A tyrosine on one of the helices of this Yersinia phage-like protein sits where the two chains of an antibody Fv meet, with a loop from each resting against it. Every structure and every change in binding described here comes from computation, and none from measurement.

Target sequence: MADKLIRLASNCSVMASDILSVEVNCNGYIVVTTSAGKYDAEVGYGELTYQARDRLINEINKALE

Starting Fv: VH: QVQLVQSGAEVKKPGASVKVSCKASGYIILLDYIHWVRQAPGQGLEWMGRIFIRIGDTKYAPRLQDRVTMTRDTSTSTVYMELSSLRSEDTAVYYCARNHSPSPKYWGQGTTVTVSS VL: DVVMTQSPLSLPVTLGQPASISCKSSQSLLFPDGTNLLNWFQQRPGQSPRRLIYWASTRDSGVPDRFSGSGSGTDFTLKISRVEAEDVGVYYCMQSLQIPWTFGQGTRLEIK

This is the structural model for those sequences.
Amino acid sequence: MADKLIRLASNCSVMASDILSVEVNCNGYIVVTTSAGKYDAEVGYGELTYQARDRLINEINKALE
Amino acid sequence: QVQLVQSGAEVKKPGASVKVSCKASGYIILLDYIHWVRQAPGQGLEWMGRIFIRIGDTKYAPRLQDRVTMTRDTSTSTVYMELSSLRSEDTAVYYCARNHSPSPKYWGQGTTVTVSS
Amino acid sequence: DVVMTQSPLSLPVTLGQPASISCKSSQSLLFPDGTNLLNWFQQRPGQSPRRLIYWASTRDSGVPDRFSGSGSGTDFTLKISRVEAEDVGVYYCMQSLQIPWTFGQGTRLEIK
Repeated sequence: MADKLIRLASNCSVMASDILSVEVNCNGYIVVTTSAGKYDAEVGYGELTYQARDRLINEINKALE
Repeated sequence: QVQLVQSGAEVKKPGASVKVSCKASGYIILLDYIHWVRQAPGQGLEWMGRIFIRIGDTKYAPRLQDRVTMTRDTSTSTVYMELSSLRSEDTAVYYCARNHSPSPKYWGQGTTVTVSS
Repeated sequence: DVVMTQSPLSLPVTLGQPASISCKSSQSLLFPDGTNLLNWFQQRPGQSPRRLIYWASTRDSGVPDRFSGSGSGTDFTLKISRVEAEDVGVYYCMQSLQIPWTFGQGTRLEIK
């Protein structure tokens, strides 16, 4: 399984293998937990919060296959 | 596409424990949640909790927190729900389910657990 | 916990006629992105629940367009424009805004 960079924001990318969880908090932010800490992921133009989370989950799962 | 296949029906006595399995097939779902929902005969649906497959992180409904344990095996994409100290009111069909924005879309076939003396 | 209250609990309907089910939540289900985290499920006799509607009004894939959802905040409605025999079952609303997720009591739809 090849490891890939996953873009979380314009200036934030992390390796797929370092990602431990992707959750939506009560304030509507997507929080990505990694071995190095927690990062917010951007919601893309025209995306709803859970759409963006699903997109990231799909990207990460595909990268880890 | 995505299938959740659960273990077979169980008959238990009060005070025993039951462990129900839920295997995801067709995909390897490492970074996802599996939820458990139960339904007593003739009654509605009750959310029991969820587990995140990759790291085993769990959250349980407060009413069941002391008796429910969820675990997983990442190598087989299987999750387990164990309910201890069984009572007659735990008689129900137990479902596992996976989200697809923003709520459960993919459901297992259900596992009937009967608790009788 | 968010309490979800459905009405009616029993809904006999003549084939081809409309049906309407109300769901009220004890708290607003409005999420910061403007969506309402209210979902509708159908459970046919002997089957697992099937998601029909999410975000209060978005039909899931494969769900016939005779099903529609509406509402915002605390008041929501599921409508079936023309009831068919295959629509027999129990319909649940469910909030996915906060844990524990909670369901309405269910509305049993029957053909009379």

Binder residues carry H: for the heavy chain or L: for the light chain, and target residues have no prefix. Numbering runs sequentially along each chain and follows no antibody scheme.

That tyrosine is Y50, and its helix also presents R53, D54 and N61. In the starting design, the light chain covers the area around L48 and T49, CDR-H3 meets Y50 and D54, and CDR-H1 reaches N61 and L64. CDR-H2 lies along the stretch from S17 to E23. Each mutant is made from the running best and compared with it, beginning with this design.

Swapping Y to N at position H:33 and S to Y at position H:101 gives a mutant predicted to bind far more weakly. H:Y33 normally hydrogen-bonds to E23 and leans on R53, while H:S101 bonds to D54 and the Y50 backbone. The mutant cannot be placed reliably, so lost reach at H:33 and crowding at H:101 are only possible causes.

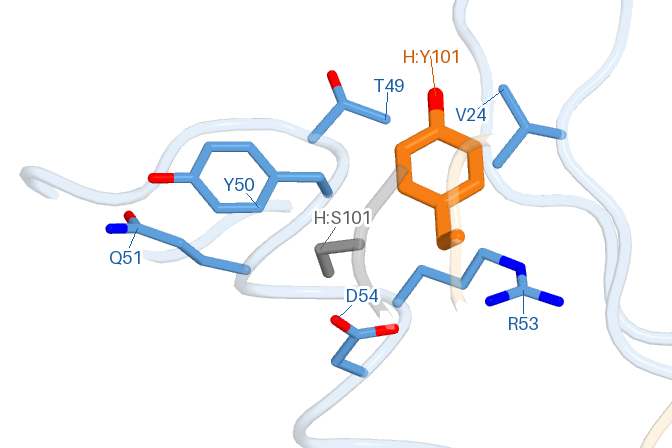
S to Y at position H:101, with the old side chain gray, the new one orange, and target residues including Y50, R53 and D54 blue. In every panel, a dashed line is a polar contact in that particular model; the text counts only contacts that most of the models share.

With D to N at position H:32 alone, the Fv is predicted to bind more weakly. The aspartate has no consistent contact with the target, and the mutant's geometry is uncertain, so the contacts do not explain this loss.

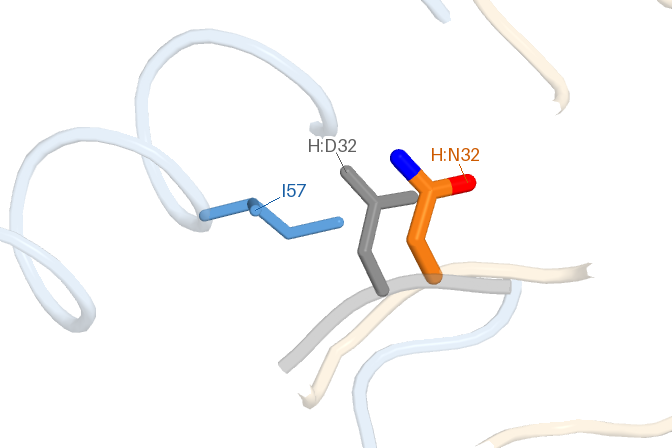
D to N at position H:32, shown with target I57.

H to K at position H:100 leaves predicted binding about the same. Both side chains only graze D54, and the lysine forms no salt bridge with it. Elsewhere, H:F52 loses contact with L20 and H:P102 with Y50. The starting design remains the running best.

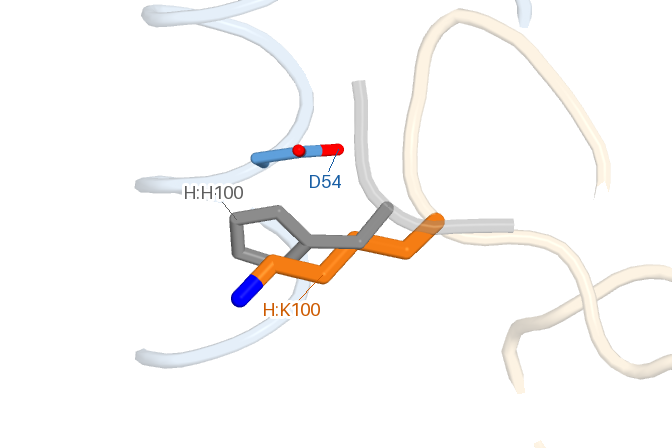
H to K at position H:100, shown with target D54.

A mutant combining Y to I at position H:33 with P to Y at position L:32 is predicted to bind more weakly. Isoleucine cannot supply the hydrogen bond to E23, and a large ring replaces the compact proline lying against N27 and G28. With no dependable structure, neither swap can be singled out.

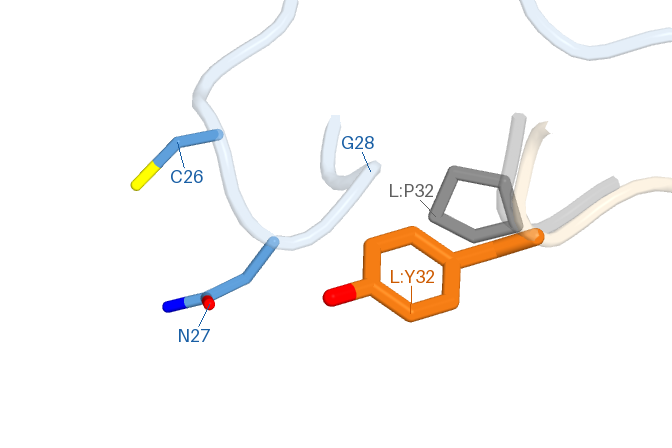
P to Y at position L:32, with target C26, N27 and G28.

When D to T at position H:32 accompanies S to N at position H:101, predicted binding is far weaker. Only the serine has steady contacts to lose, its hydrogen bonds to Y50 and D54. Yet replacing H:D32 is already costly in the asparagine mutant, and the new arrangement is unresolved, so the blame may fall on either position.

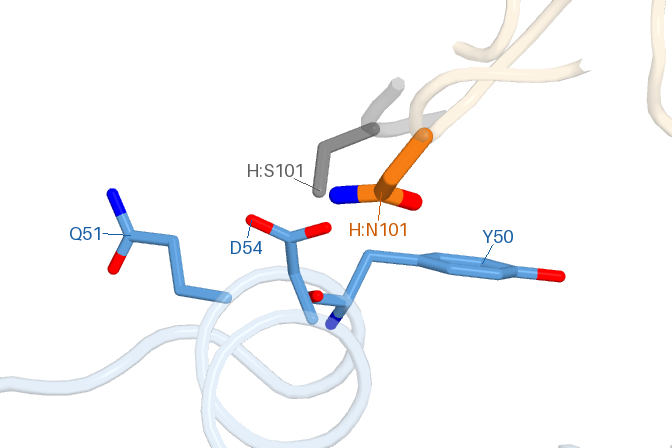
S to N at position H:101, with target Y50, Q51 and D54.

L to N at position H:31, together with R to H at position H:50, yields an Fv predicted to bind more weakly. H:L31 nestles against I19 and I60 while its backbone bonds to N61, whereas H:R50 scarcely reaches E23. A polar amide probably suits those isoleucines poorly, though no trustworthy model of the pair confirms it.

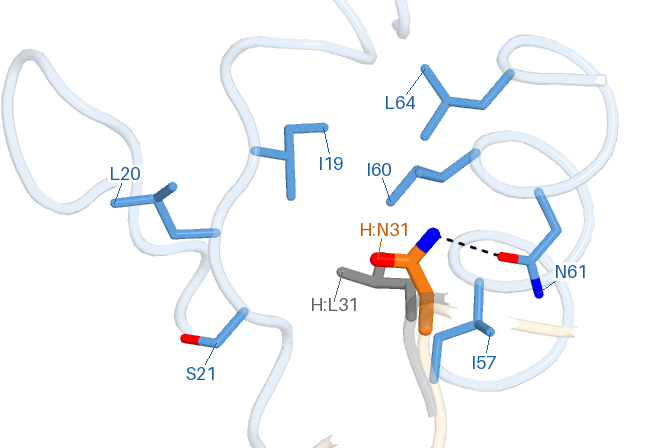
L to N at position H:31, with target residues including I19, I57, I60 and N61.

Carrying Y to I at position H:33 and R to Y at position H:54, the next mutant is predicted to bind more weakly. H:R54 donates hydrogen bonds to the backbone of S17 and I19, a pattern tyrosine is unlikely to reproduce. The group that bonds to E23 is also removed from H:33. Where either new side chain settles is unclear.

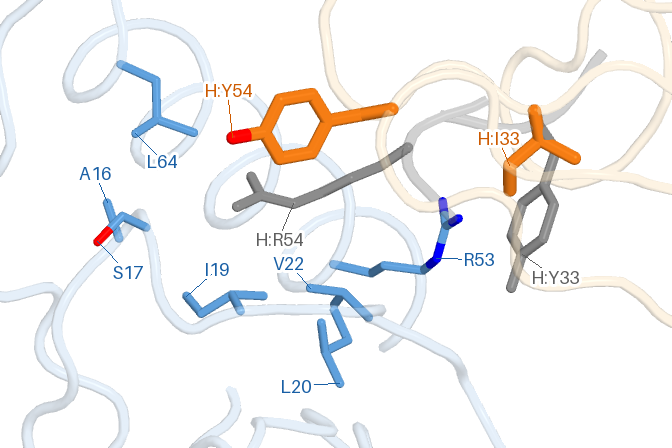
R to Y at position H:54 and Y to I at position H:33, with target residues including S17, I19, V22 and R53.

For L to D at position H:31 plus L to M at position L:37, the prediction is far weaker binding. L:L37 makes only glancing contact with Y50, while H:L31 occupies the nonpolar patch at I19 and I60. Burying a charge there is a plausible penalty, but the swaps are not separated and the mutant has no reliable placement.

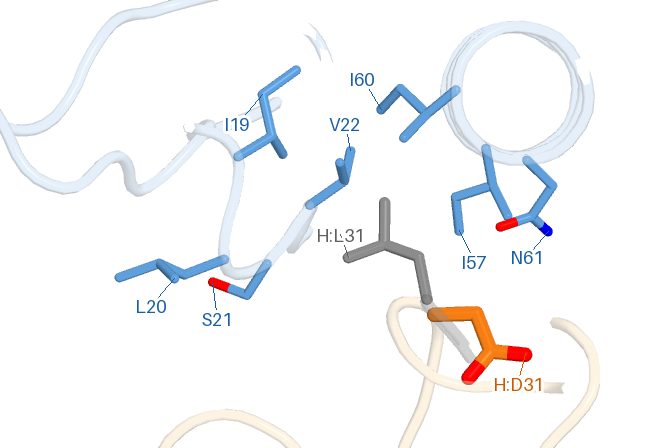
L to D at position H:31, with target residues including I19, S21, I57 and I60.

After Y to R at position H:33, the Fv is predicted to bind about as tightly as before. The tyrosine's contacts with E23 disappear, the arginine sits near the like charge of R53, and H:F52 trades L20 for E23. These contacts do not readily explain why the swap is tolerated. It is not carried forward.

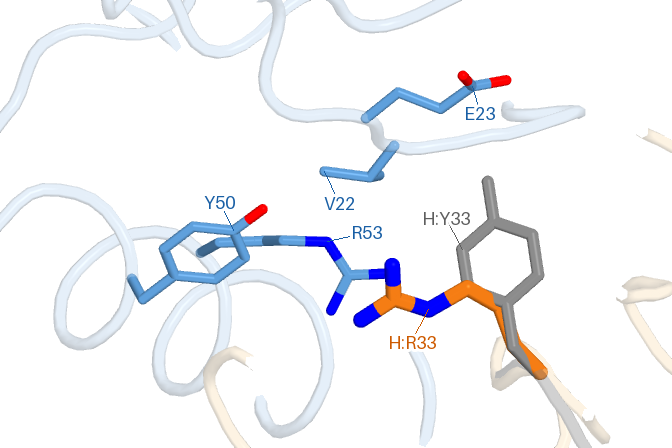
Y to R at position H:33, with target V22, E23, Y50 and R53.

Two neighbouring swaps, P to N at position L:32 and D to R at position L:33, give a mutant predicted to bind far more weakly. The proline rests on N27 and G28, and the aspartate hydrogen-bonds to both the backbone and side chain of T49. Arginine is long and a donor, so it probably cannot stand in for this short acceptor, although the altered loop's position is uncertain and either swap could contribute.

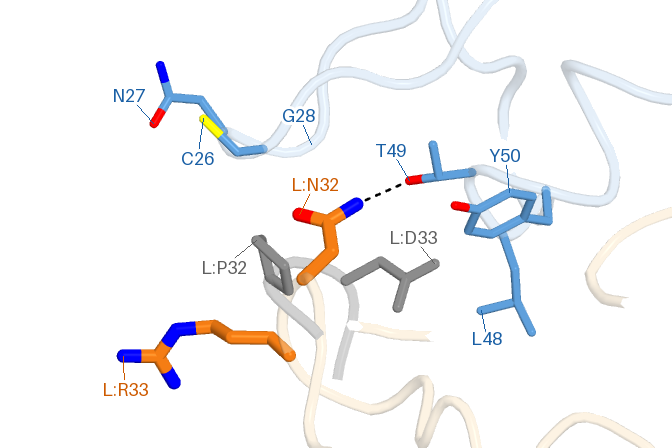
P to N at position L:32 and D to R at position L:33, with target residues including N27, G28 and T49.

With I to G at position H:28 and F to L at position H:52, the Fv is predicted to bind far more tightly. The isoleucine has no stable contact, while the glycine brushes N61, and neighbouring H:Y27 now lies against N61 and bonds to the K62 backbone. H:L52 keeps the contact with S21 but not L20. Glycine may let CDR-H1 settle closer to the helix, but the credit belongs to the pair, and both swaps enter the running best.

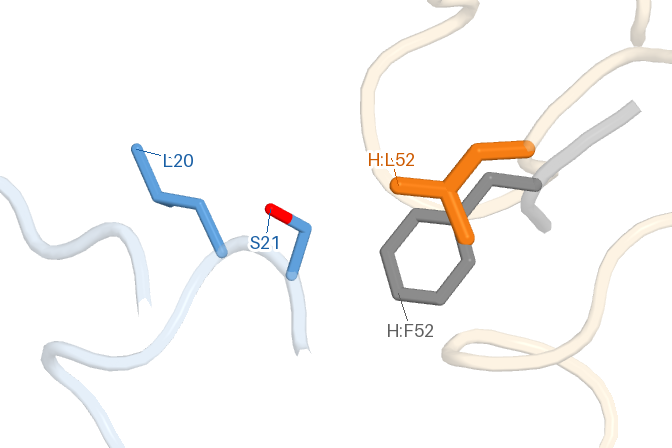
F to L at position H:52, with target L20 and S21.

S to A at position H:101, paired with P to M at position L:32, makes predicted binding far weaker. Alanine touches D54 and bonds to it through the backbone, but lacks the serine's side-chain hydrogen bond. Methionine retains N27 and loses G28. Although L:F31 gains contact with Y50, H:Y27 lets go of N61 and K62, and H:L31 of I57, suggesting a shift across the interface.

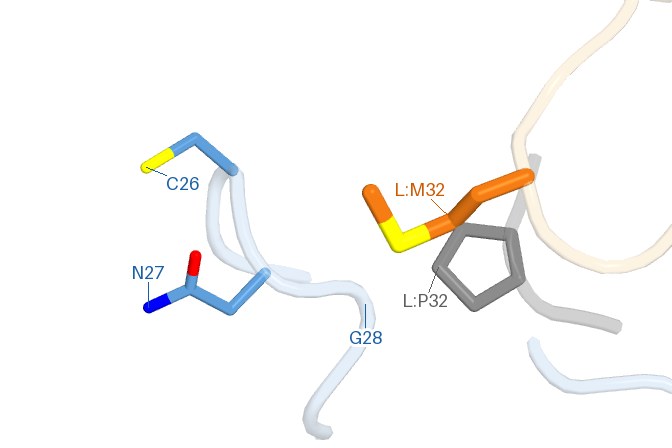
P to M at position L:32, with target C26, N27 and G28.

The mutant with only Y to L at position H:33 is predicted to bind more weakly. Tyrosine lies against E23 and hydrogen-bonds to it, whereas leucine merely skims R53, and H:Y27 also loses its contact with N61. Given that arginine is tolerated in the starting design, this position may prefer a long side chain with a polar tip.

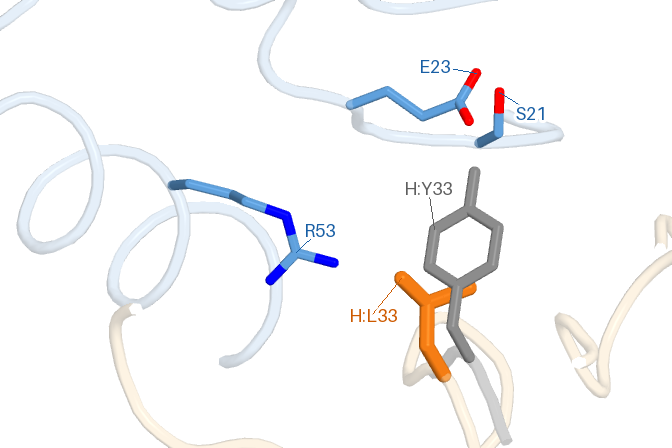
Y to L at position H:33, with target S21, E23 and R53.

Swapping N to E at position H:99 produces an Fv predicted to bind far more tightly. The asparagine has no lasting partner on the target, but the longer, negatively charged glutamate forms a salt bridge with R53, the likely source of the gain. CDR-H1 adjusts as well: H:L30 engages N61 and L64, and H:L31 meets S21, while H:Y27 releases N61 and K62. L:P32 loses contact with N27. H:E99 joins the running best.

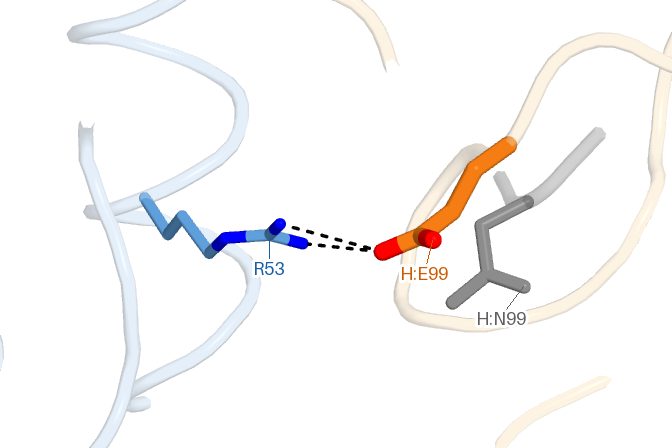
N to E at position H:99, shown with target R53.

Given H to K at position H:100 and S to N at position H:101, the design is predicted to bind more tightly. Lysine gives up the histidine's hydrogen bond to D54, but stays against that residue and reaches on to bond with N58. Asparagine keeps only the backbone bond to D54. H:Y33 gains a bond to the V22 backbone, and L:W55 loses contact with Y50. Both swaps are carried forward. Each also appears in an earlier mutant that brings no gain, so their value probably depends on each other or on the surrounding sequence.

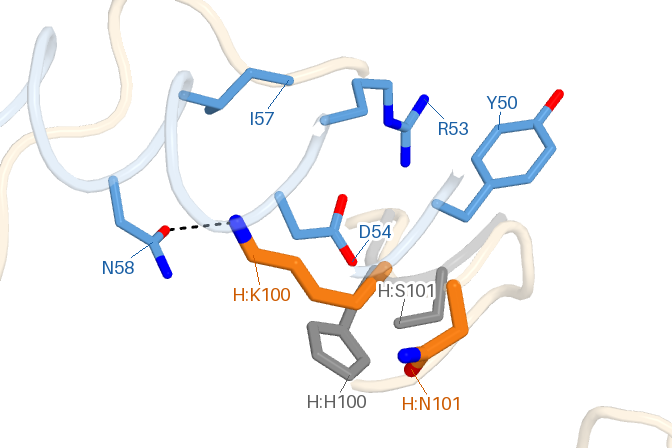
H to K at position H:100 and S to N at position H:101, with target residues including Y50, D54 and N58.

R to L at position H:54 and P to E at position H:102 together give a mutant predicted to bind far more weakly. Leucine still touches L20 but forfeits the bonds to the S17 and I19 backbone. Glutamate stays on Y50 and pairs with R53, yet also approaches the negative charge of D54. The lost bonds, the repulsion or both may outweigh that salt bridge and the new contacts of L:L37 and L:W55 with Y50. Neither swap is kept.

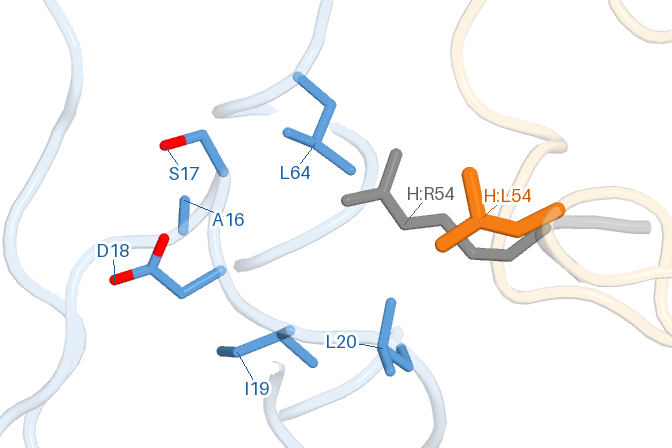
R to L at position H:54, with target residues including S17, I19 and L20.

The best design overall carries H:G28, H:L52, H:E99, H:K100 and H:N101, with the light chain unchanged. It is predicted to bind far more tightly than the start, and its interface is modelled with confidence.

Final Fv: VH: QVQLVQSGAEVKKPGASVKVSCKASGYGILLDYIHWVRQAPGQGLEWMGRILIRIGDTKYAPRLQDRVTMTRDTSTSTVYMELSSLRSEDTAVYYCAREKNPSPKYWGQGTTVTVSS VL: DVVMTQSPLSLPVTLGQPASISCKSSQSLLFPDGTNLLNWFQQRPGQSPRRLIYWASTRDSGVPDRFSGSGSGTDFTLKISRVEAEDVGVYYCMQSLQIPWTFGQGTRLEIK

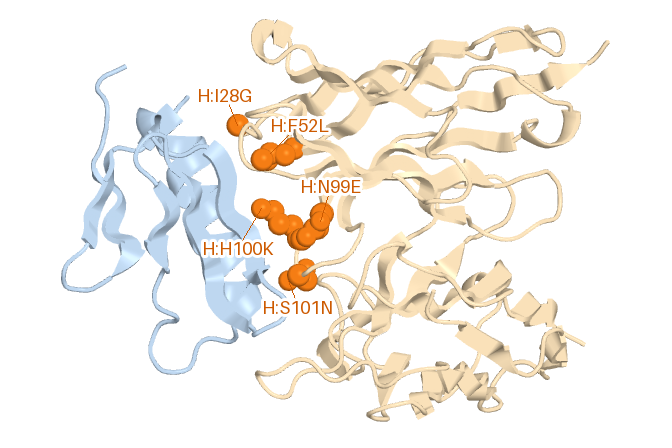
The whole final complex, with the target pale blue, the binder pale orange and the side chains that differ from the start as orange spheres.

Against this target, the predictions favor an acid at H:99 that reaches R53, the one gain traced to a single swap. Beside it they favor H:K100 and H:N101 as a pair, bonding to N58 and D54, with H:P102 resting on Y50. H:G28 and H:L52 are likewise supported together: in the final model, the glycine backbone bonds to N61 and E65 while the leucine covers S21. H:32 does best as aspartate, which ends up bonded to N61, and H:33 appears to need length and a polar tip.

The evidence elsewhere comes from paired swaps and is less direct. It favors a nonpolar side chain at H:31 against I57 and I60, an arginine at H:54 for the backbone of S17 and I19, and a light-chain loop that keeps L:P32 and the short acceptor L:D33 at T49, next to the ring of L:F31 on Y50. The predictions argue against polar or charged residues at H:31, aliphatic ones at H:33, and an aromatic ring at H:101. They also caution against an acid at H:102, which reaches R53 only by coming close to D54 as well.